# Editing a nanobody against an ABM domain protein

The target is an ABM domain-containing protein from Pseudomonadota: MTAMNVVHMRVKPGKEDDYVRLHQEMDIRSMPGGRNFWLIRSGERSFVVVGEWDSLEAMANARPAMVANLDKLRPLLEDLGGGRGLTEPWSGEVSLHVKP

The starting binder is a nanobody (VHH): QVQLQESGGGLVQPGGSLRLSCAASGSIDLIYEMGWYRQPPGKQREWVATISIGGGTYYADSVKGRFAISRDNAKNTVYLQMNDLKPEDTAVYYCNAKTFRGSSWGQGTQVTVSS

A model of the two together, with the target as the first chain:
């Protein structure tokens, strides 16, 4: 069953281009069971990463690689505030997919 | 679910040191990072330091160079070494563990920096 992960991050002032460049350099196609990857710019320095996976198991197996990629990004991130730290994650199985 | 237990808080003079510990149990295989947060009196909880499962360490600007986060993987325990403590470091310190499904929090340990 399709699974997705979502991570909200805020980038330090002046680091937005470096942040996007690091994502462009990441080879997410090498992660077994990964389907699509989106980087959403949700504000001036606010970004949301969305990953689509074949299953929760595929996503869990990719955890070490995803953390290695996140570690490259962490120096560019600032605190989200409200006790959230550098990242605010969500994940789960897709319960409903409406296609045209 | 992940359970977290903090310890090591106390009263210390300015310029002193403390070491906090956070023991993790339960579904610890799901953790991708652990960290320390603090809530000063009358203020919102704020991020202090993070350690990833890959071993990278990250700090808020206010504590960089004074605090060091570390992990003992055999004990599933994360430490916060706090040096050169200042009155503004007074807070309840909370351990946090993040999984892709959400966060778990400890109950907190009080750190008071006072003459």

The target site combines a helical face, including Arg63, Met66, Val67, Asp71, Arg74 and Pro75, with a glycine-rich loop from Asp79 to Thr87. Strand residues Pro89 and Ser91 and loop residue Lys12 also take part. Numbering is sequential along each chain and follows no antibody scheme.

Nothing here has been assayed: all structures and effects on binding are a model's predictions. Each mutant is made from the best design so far, the incumbent, and compared with it.

## 1. D29S

With D29S in CDR1, predicted affinity rises, and the mutant becomes the incumbent. Ser29 keeps the backbone hydrogen bond that Asp29 makes to target Arg63. The gain may come from elsewhere: binder Trp47 adds a backbone hydrogen bond to target Asp79, and binder Lys98 now bonds to the backbone of target Thr87.

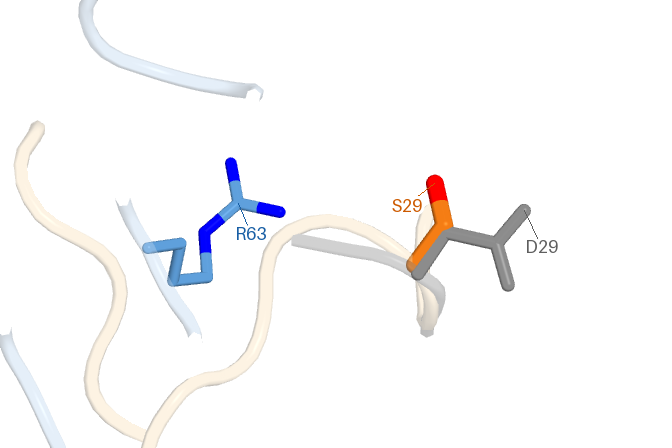
D29S beside target Arg63, with the old side chain gray, the new one orange and the target blue. Each close-up shows one of several predicted models, with close polar atoms joined by dashes; the description keeps to bonds found in a majority of the models.

## 2. Y58F

Y58F in CDR2 sends computed binding sharply up and is carried forward. Both rings pack against target Asp71, Arg74 and Pro75. Tyr58 hydrogen-bonds to the target's Asp71 backbone in the starting design but not in the incumbent, so the edit may remove the cost of burying an unpartnered hydroxyl.

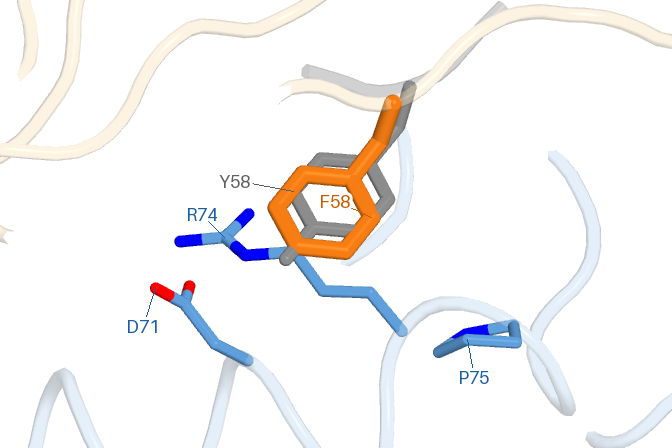
Y58F with target Asp71, Arg74 and Pro75.

## 3. S52K

S52K in CDR2 scores far below the incumbent. Ser52 hydrogen-bonds to target Asp71, whereas the lysine mutant cannot be placed reliably. A positive charge near an aspartate looks attractive, but the long side chain probably lacks room.

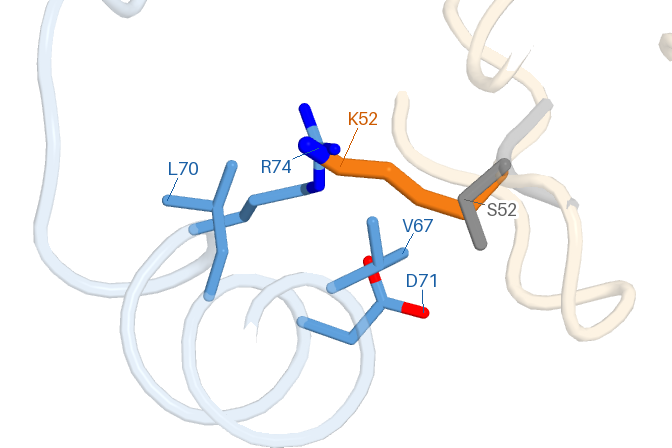
S52K laid onto the incumbent's pose, with target Val67, Leu70, Asp71 and Arg74.

## 4. L30D

L30D in CDR1 leaves predicted affinity about level, so Leu30 stays. Leucine and aspartate both merely graze target Arg63, and the new charge forms no salt bridge with it.

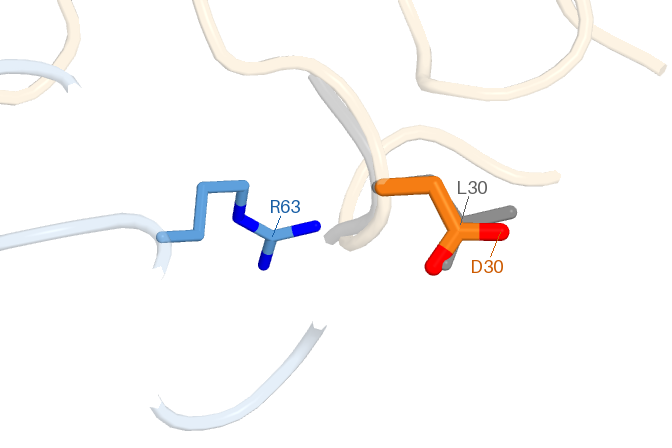
L30D with target Arg63.

## 5. Y32F

Computed binding holds steady with Y32F in CDR1, and the edit is not kept. Phenylalanine rests against target Arg63 and Val67 just as tyrosine does, suggesting that the hydroxyl contributes little here.

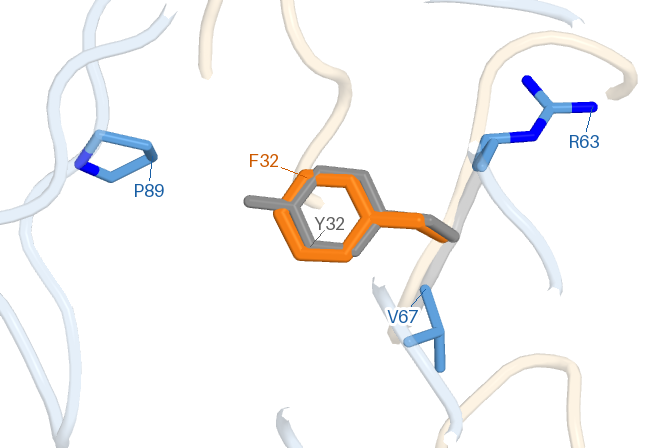
Y32F with target Arg63, Val67 and Pro89.

## 6. S29E

S29E scores about even with the incumbent, which keeps Ser29. The backbone hydrogen bond to target Arg63 disappears, and glutamate finds no lasting partner. That bond therefore seems dispensable.

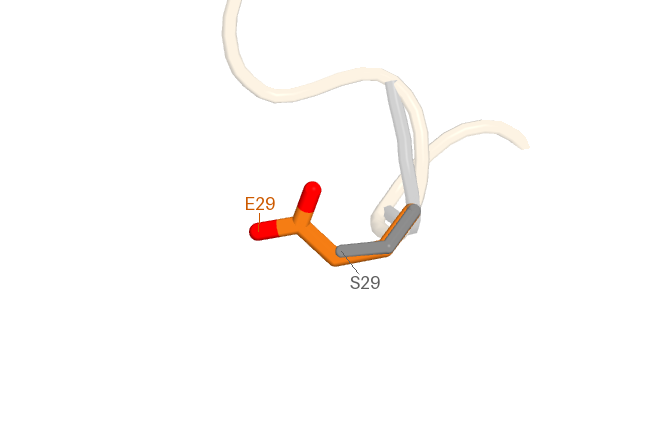
S29E, with no target residue near enough to draw.

## 7. F58L

Predicted affinity falls steeply with F58L. Leucine still touches target Arg74 but loses Asp71 and Pro75. Binder Tyr37 and Arg45 also lose contacts with target Gly83, and binder Trp47 stops packing against target Asp79.

New contacts, from binder Thr50 to target Arg74 and between the backbones of binder Phe100 and target Ser91, do not compensate. The flat ring may help seat the whole nanobody.

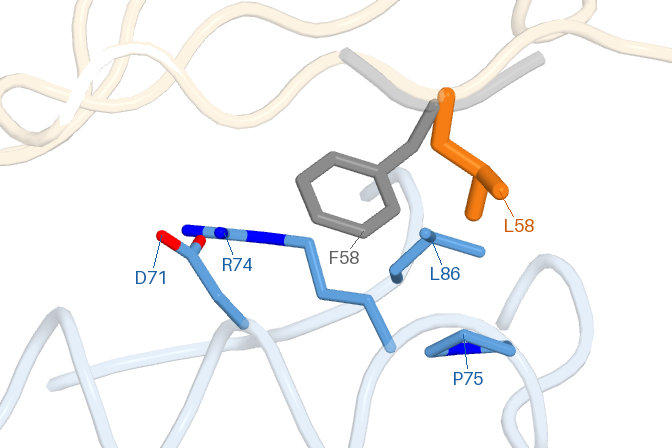
F58L with target Asp71, Arg74, Pro75 and Leu86.

## 8. Y32W

Y32W makes little difference to computed binding and is set aside. The larger ring meets the same target residues, Arg63 and Val67, while binder Lys98 gains a hydrogen bond to target Thr87. Any of the aromatic rings tried seems adequate here.

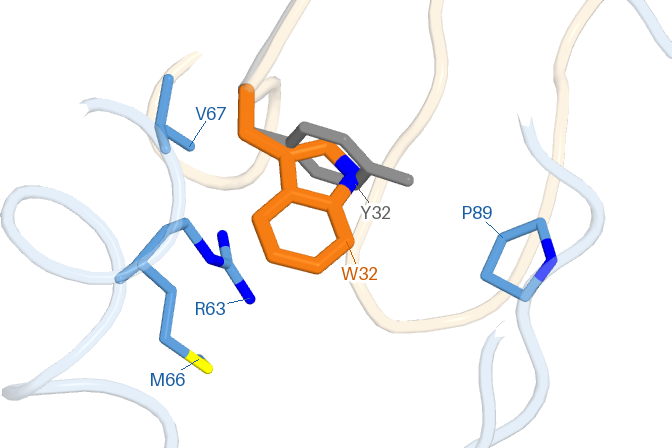
Y32W with target Arg63, Met66, Val67 and Pro89.

## 9. I53S and K98R

Together, I53S in CDR2 and K98R in CDR3 are predicted to improve binding, and both join the incumbent. Ser53 only brushes target Val67, where isoleucine packs against it. Arg98 keeps lysine's hydrogen bonds to the backbone of target Arg84 and Thr87 and adds another to Thr87. Binder Arg45 also gains a backbone-to-backbone bond with target Gly82.

Arginine's broad, hydrogen-donating tip plausibly suits this loop, but neither edit is tested alone, so neither can take the credit.

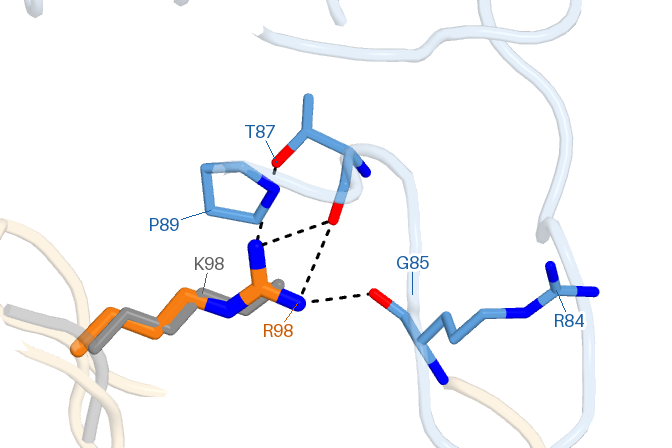
K98R with target Arg84, Gly85, Thr87 and Pro89.

## 10. E33D and T50N

Pairing E33D in CDR1 with T50N in CDR2 brings computed binding down. Asp33 preserves the salt bridge to target Arg74. Asn50, like threonine, skims that arginine, and it also grazes target Leu86. The shorter acid may bridge less comfortably, but the contacts neither explain the drop nor separate the edits.

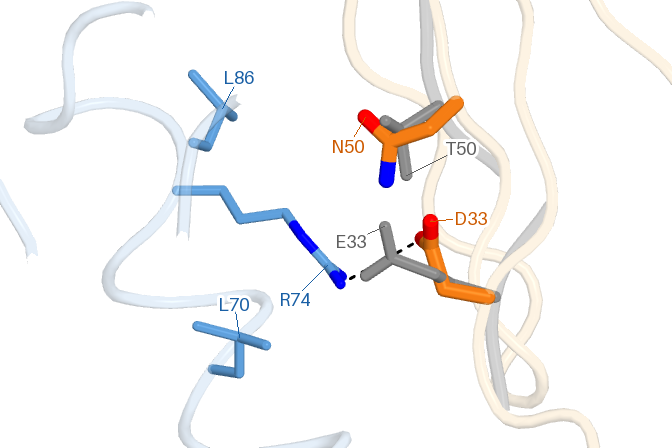
E33D and T50N with target Leu70, Arg74 and Leu86.

## 11. E33T

E33T is predicted to impair binding severely. Threonine is short and neutral, unable to replace the salt bridge from Glu33 to target Arg74, and the mutant has no dependable docking position. The charge pair looks like an anchor.

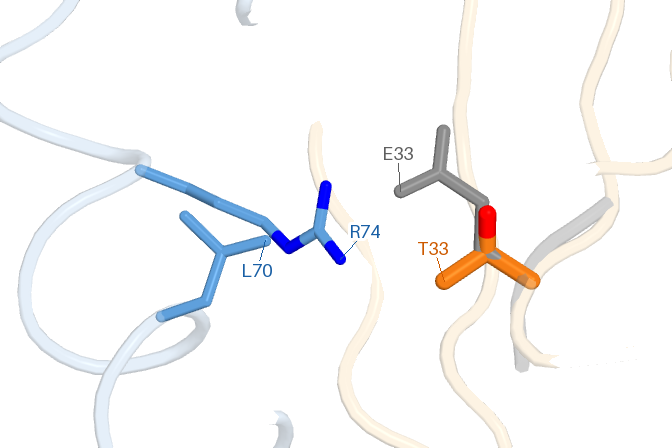
E33T laid onto the incumbent's pose, with target Leu70 and Arg74.

## 12. F100I

F100I in CDR3 scores on a par with the incumbent and is not adopted. Phe100 lies against target Arg63 and Met66 and makes a backbone hydrogen bond to target Ser91. Isoleucine retains only the Arg63 contact, so the others appear to add little.

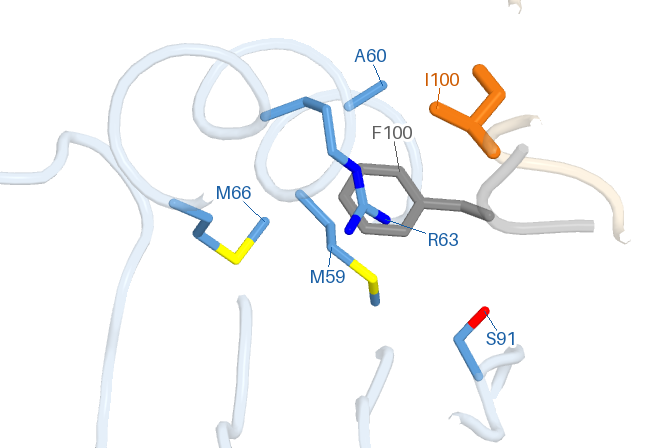
F100I with target Met59, Arg63, Met66 and Ser91.

## 13. F58V

With F58V, predicted affinity falls. Like leucine, valine keeps target Arg74 but gives up Asp71 and Pro75, and binder Thr50 again settles against that arginine. Binder Arg45 loses its backbone bond to target Gly82. Smaller aliphatic side chains seem unable to cover the patch that the ring spans.

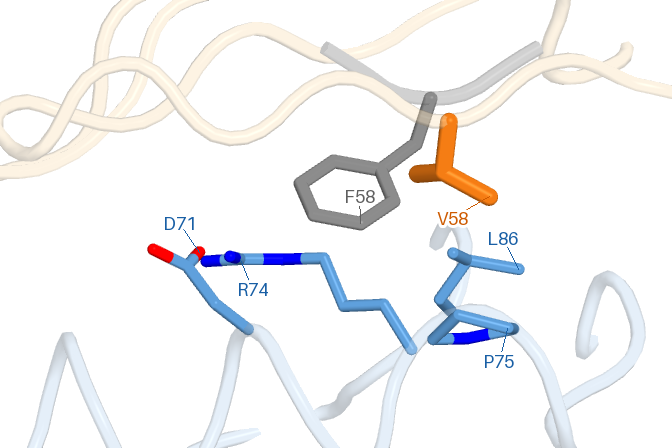
F58V with target Asp71, Arg74, Pro75 and Leu86.

## 14. F100R

Computed binding goes far down with F100R. Where phenylalanine packs against target Arg63 and Met66, the arginine mutant yields no trustworthy arrangement. Repulsion from target Arg63 is a likely cause, though there are no contacts to confirm it.

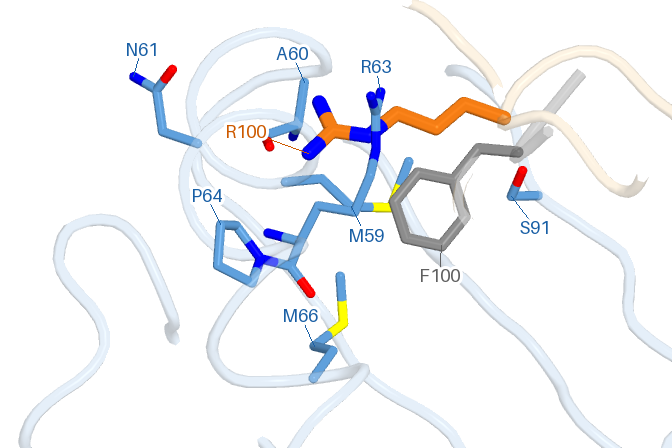
F100R laid onto the incumbent's pose, with target Met59, Arg63, Met66 and Ser91.

## 15. L30Y and F58W

The mutant carrying L30Y and F58W scores below the incumbent. Tyr30, like leucine, hardly reaches target Arg63. Trp58 keeps target Asp71 and Arg74 but trades Pro75 for Leu86.

Binder Ser29 gains a backbone bond to target Arg63, and binder Arg98 packs against target Pro89. However, binder Tyr37 loses target Gly85, and binder Arg45 loses its bond to target Gly82 and its packing against Gly83. The bulkier ring may shift the framework away from the loop, although it is not tested alone.

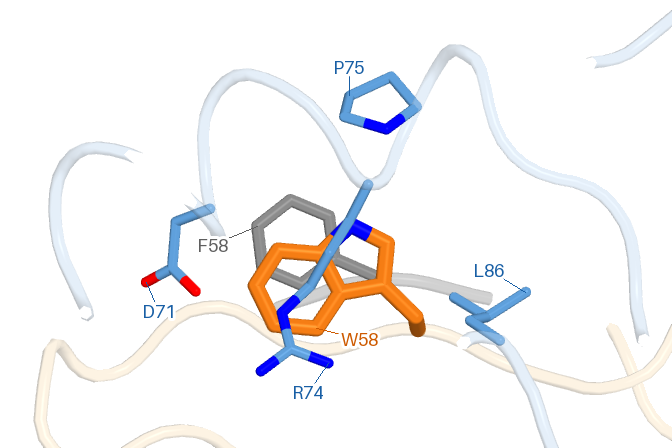
F58W with target Asp71, Arg74, Pro75 and Leu86.

## 16. F100W

Predicted affinity is essentially unchanged by F100W, so the incumbent stands. Tryptophan keeps target Arg63 but not Met66 or Ser91, and binder Tyr32 loses its own contact with that arginine. Extra bulk apparently buys nothing.

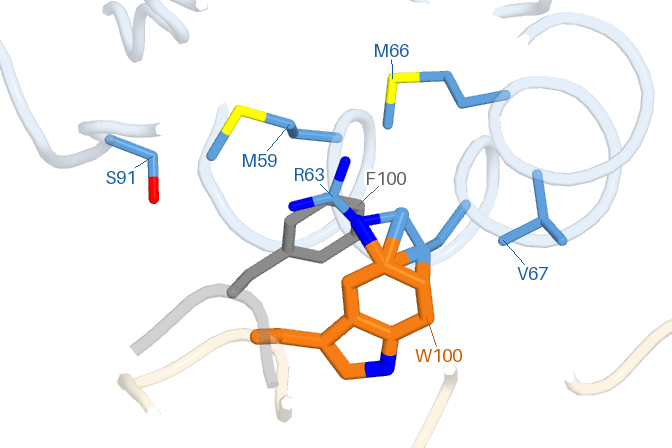
F100W with target Met59, Arg63, Met66, Val67 and Ser91.

## 17. S52N and R98T

Combining S52N with R98T makes predicted affinity fall sharply. In the incumbent, Ser52 hydrogen-bonds to target Asp71, and Arg98 to target Arg84 and Thr87; the mutant's placement is too uncertain to read. Asparagine may crowd the helix, threonine may fall short of the loop, or both.

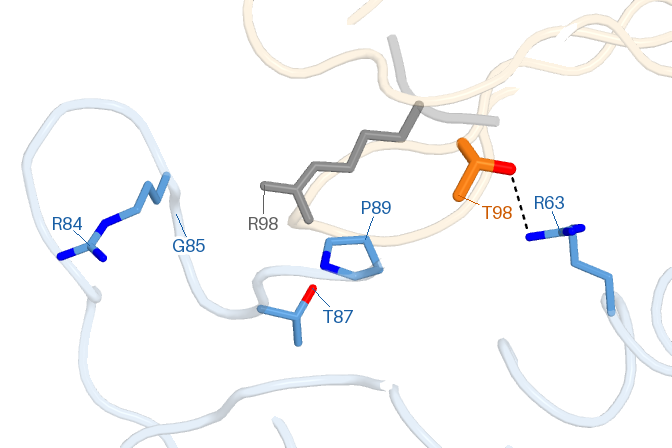
R98T with target Arg63, Arg84, Gly85, Thr87 and Pro89.

## 18. E33I

E33I scores far below the incumbent. Isoleucine has no charge to pair with target Arg74, and no convincing complex emerges. The match with threonine's result strengthens the inference that Glu33's salt bridge matters.

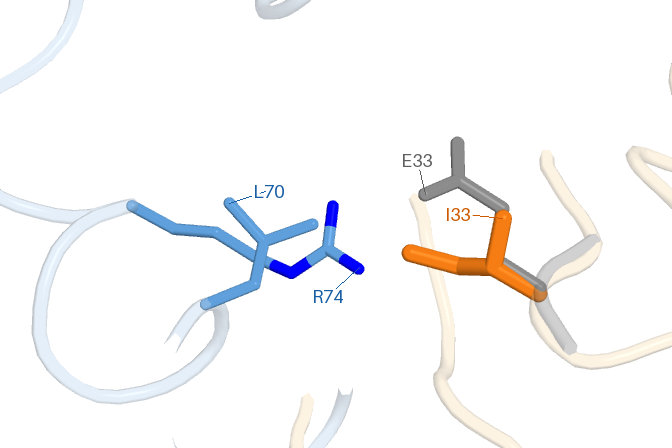
E33I laid onto the incumbent's pose, with target Leu70 and Arg74.

## 19. F100Y

F100Y leaves computed binding about where it is, and Phe100 remains. Tyrosine makes only glancing contact with target Arg63 and Ser91 and no longer packs against Met66. As with isoleucine and tryptophan, the exact fit of an uncharged side chain seems unimportant here.

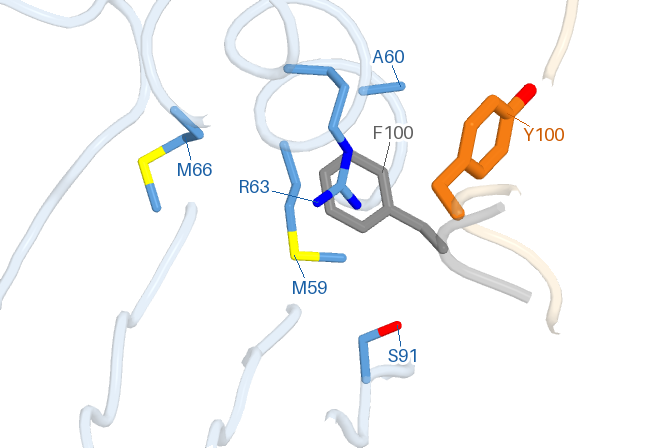
F100Y with target Met59, Arg63, Met66 and Ser91.

## What this target wants

The best design carries D29S, I53S, Y58F and K98R: QVQLQESGGGLVQPGGSLRLSCAASGSISLIYEMGWYRQPPGKQREWVATISSGGGTFYADSVKGRFAISRDNAKNTVYLQMNDLKPEDTAVYYCNARTFRGSSWGQGTQVTVSS

It scores far above the starting nanobody, and its interface is predicted with confidence.

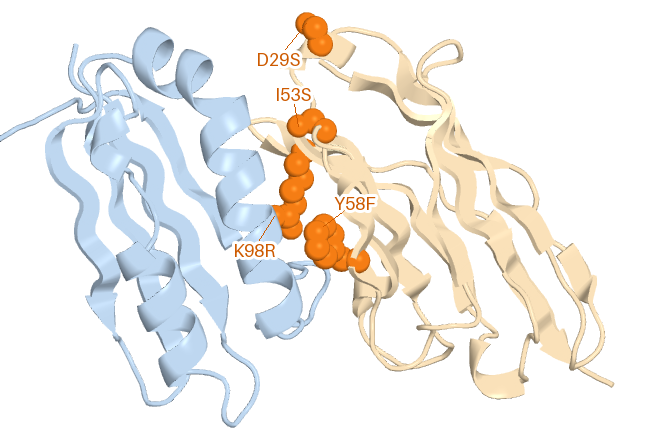
The final complex, with the target pale blue, the binder pale orange and side chains that differ from the start as orange spheres.

The predictions are most demanding around target Asp71, Arg74 and Pro75. There they favor glutamate at binder position 33 for the salt bridge, a small hydrogen-bonding serine at 52, and phenylalanine at 58 to cover the patch.

Along the target's glycine-rich loop, they favor preserving the framework contacts of binder Tyr37, Arg45 and Trp47, plus a long hydrogen-bond donor at 98. The best version has arginine there, tested together with Ser53.

Near target Arg63 there is more freedom. Binder position 29 does about equally well with serine or glutamate, 30 with leucine or aspartate, 32 with any aromatic tried, and 100 with an aromatic or isoleucine.

The predictions argue against removing the acid at binder position 33, putting lysine at 52 or arginine at 100, and either adding a hydroxyl to Phe58 or swapping its ring for an aliphatic side chain.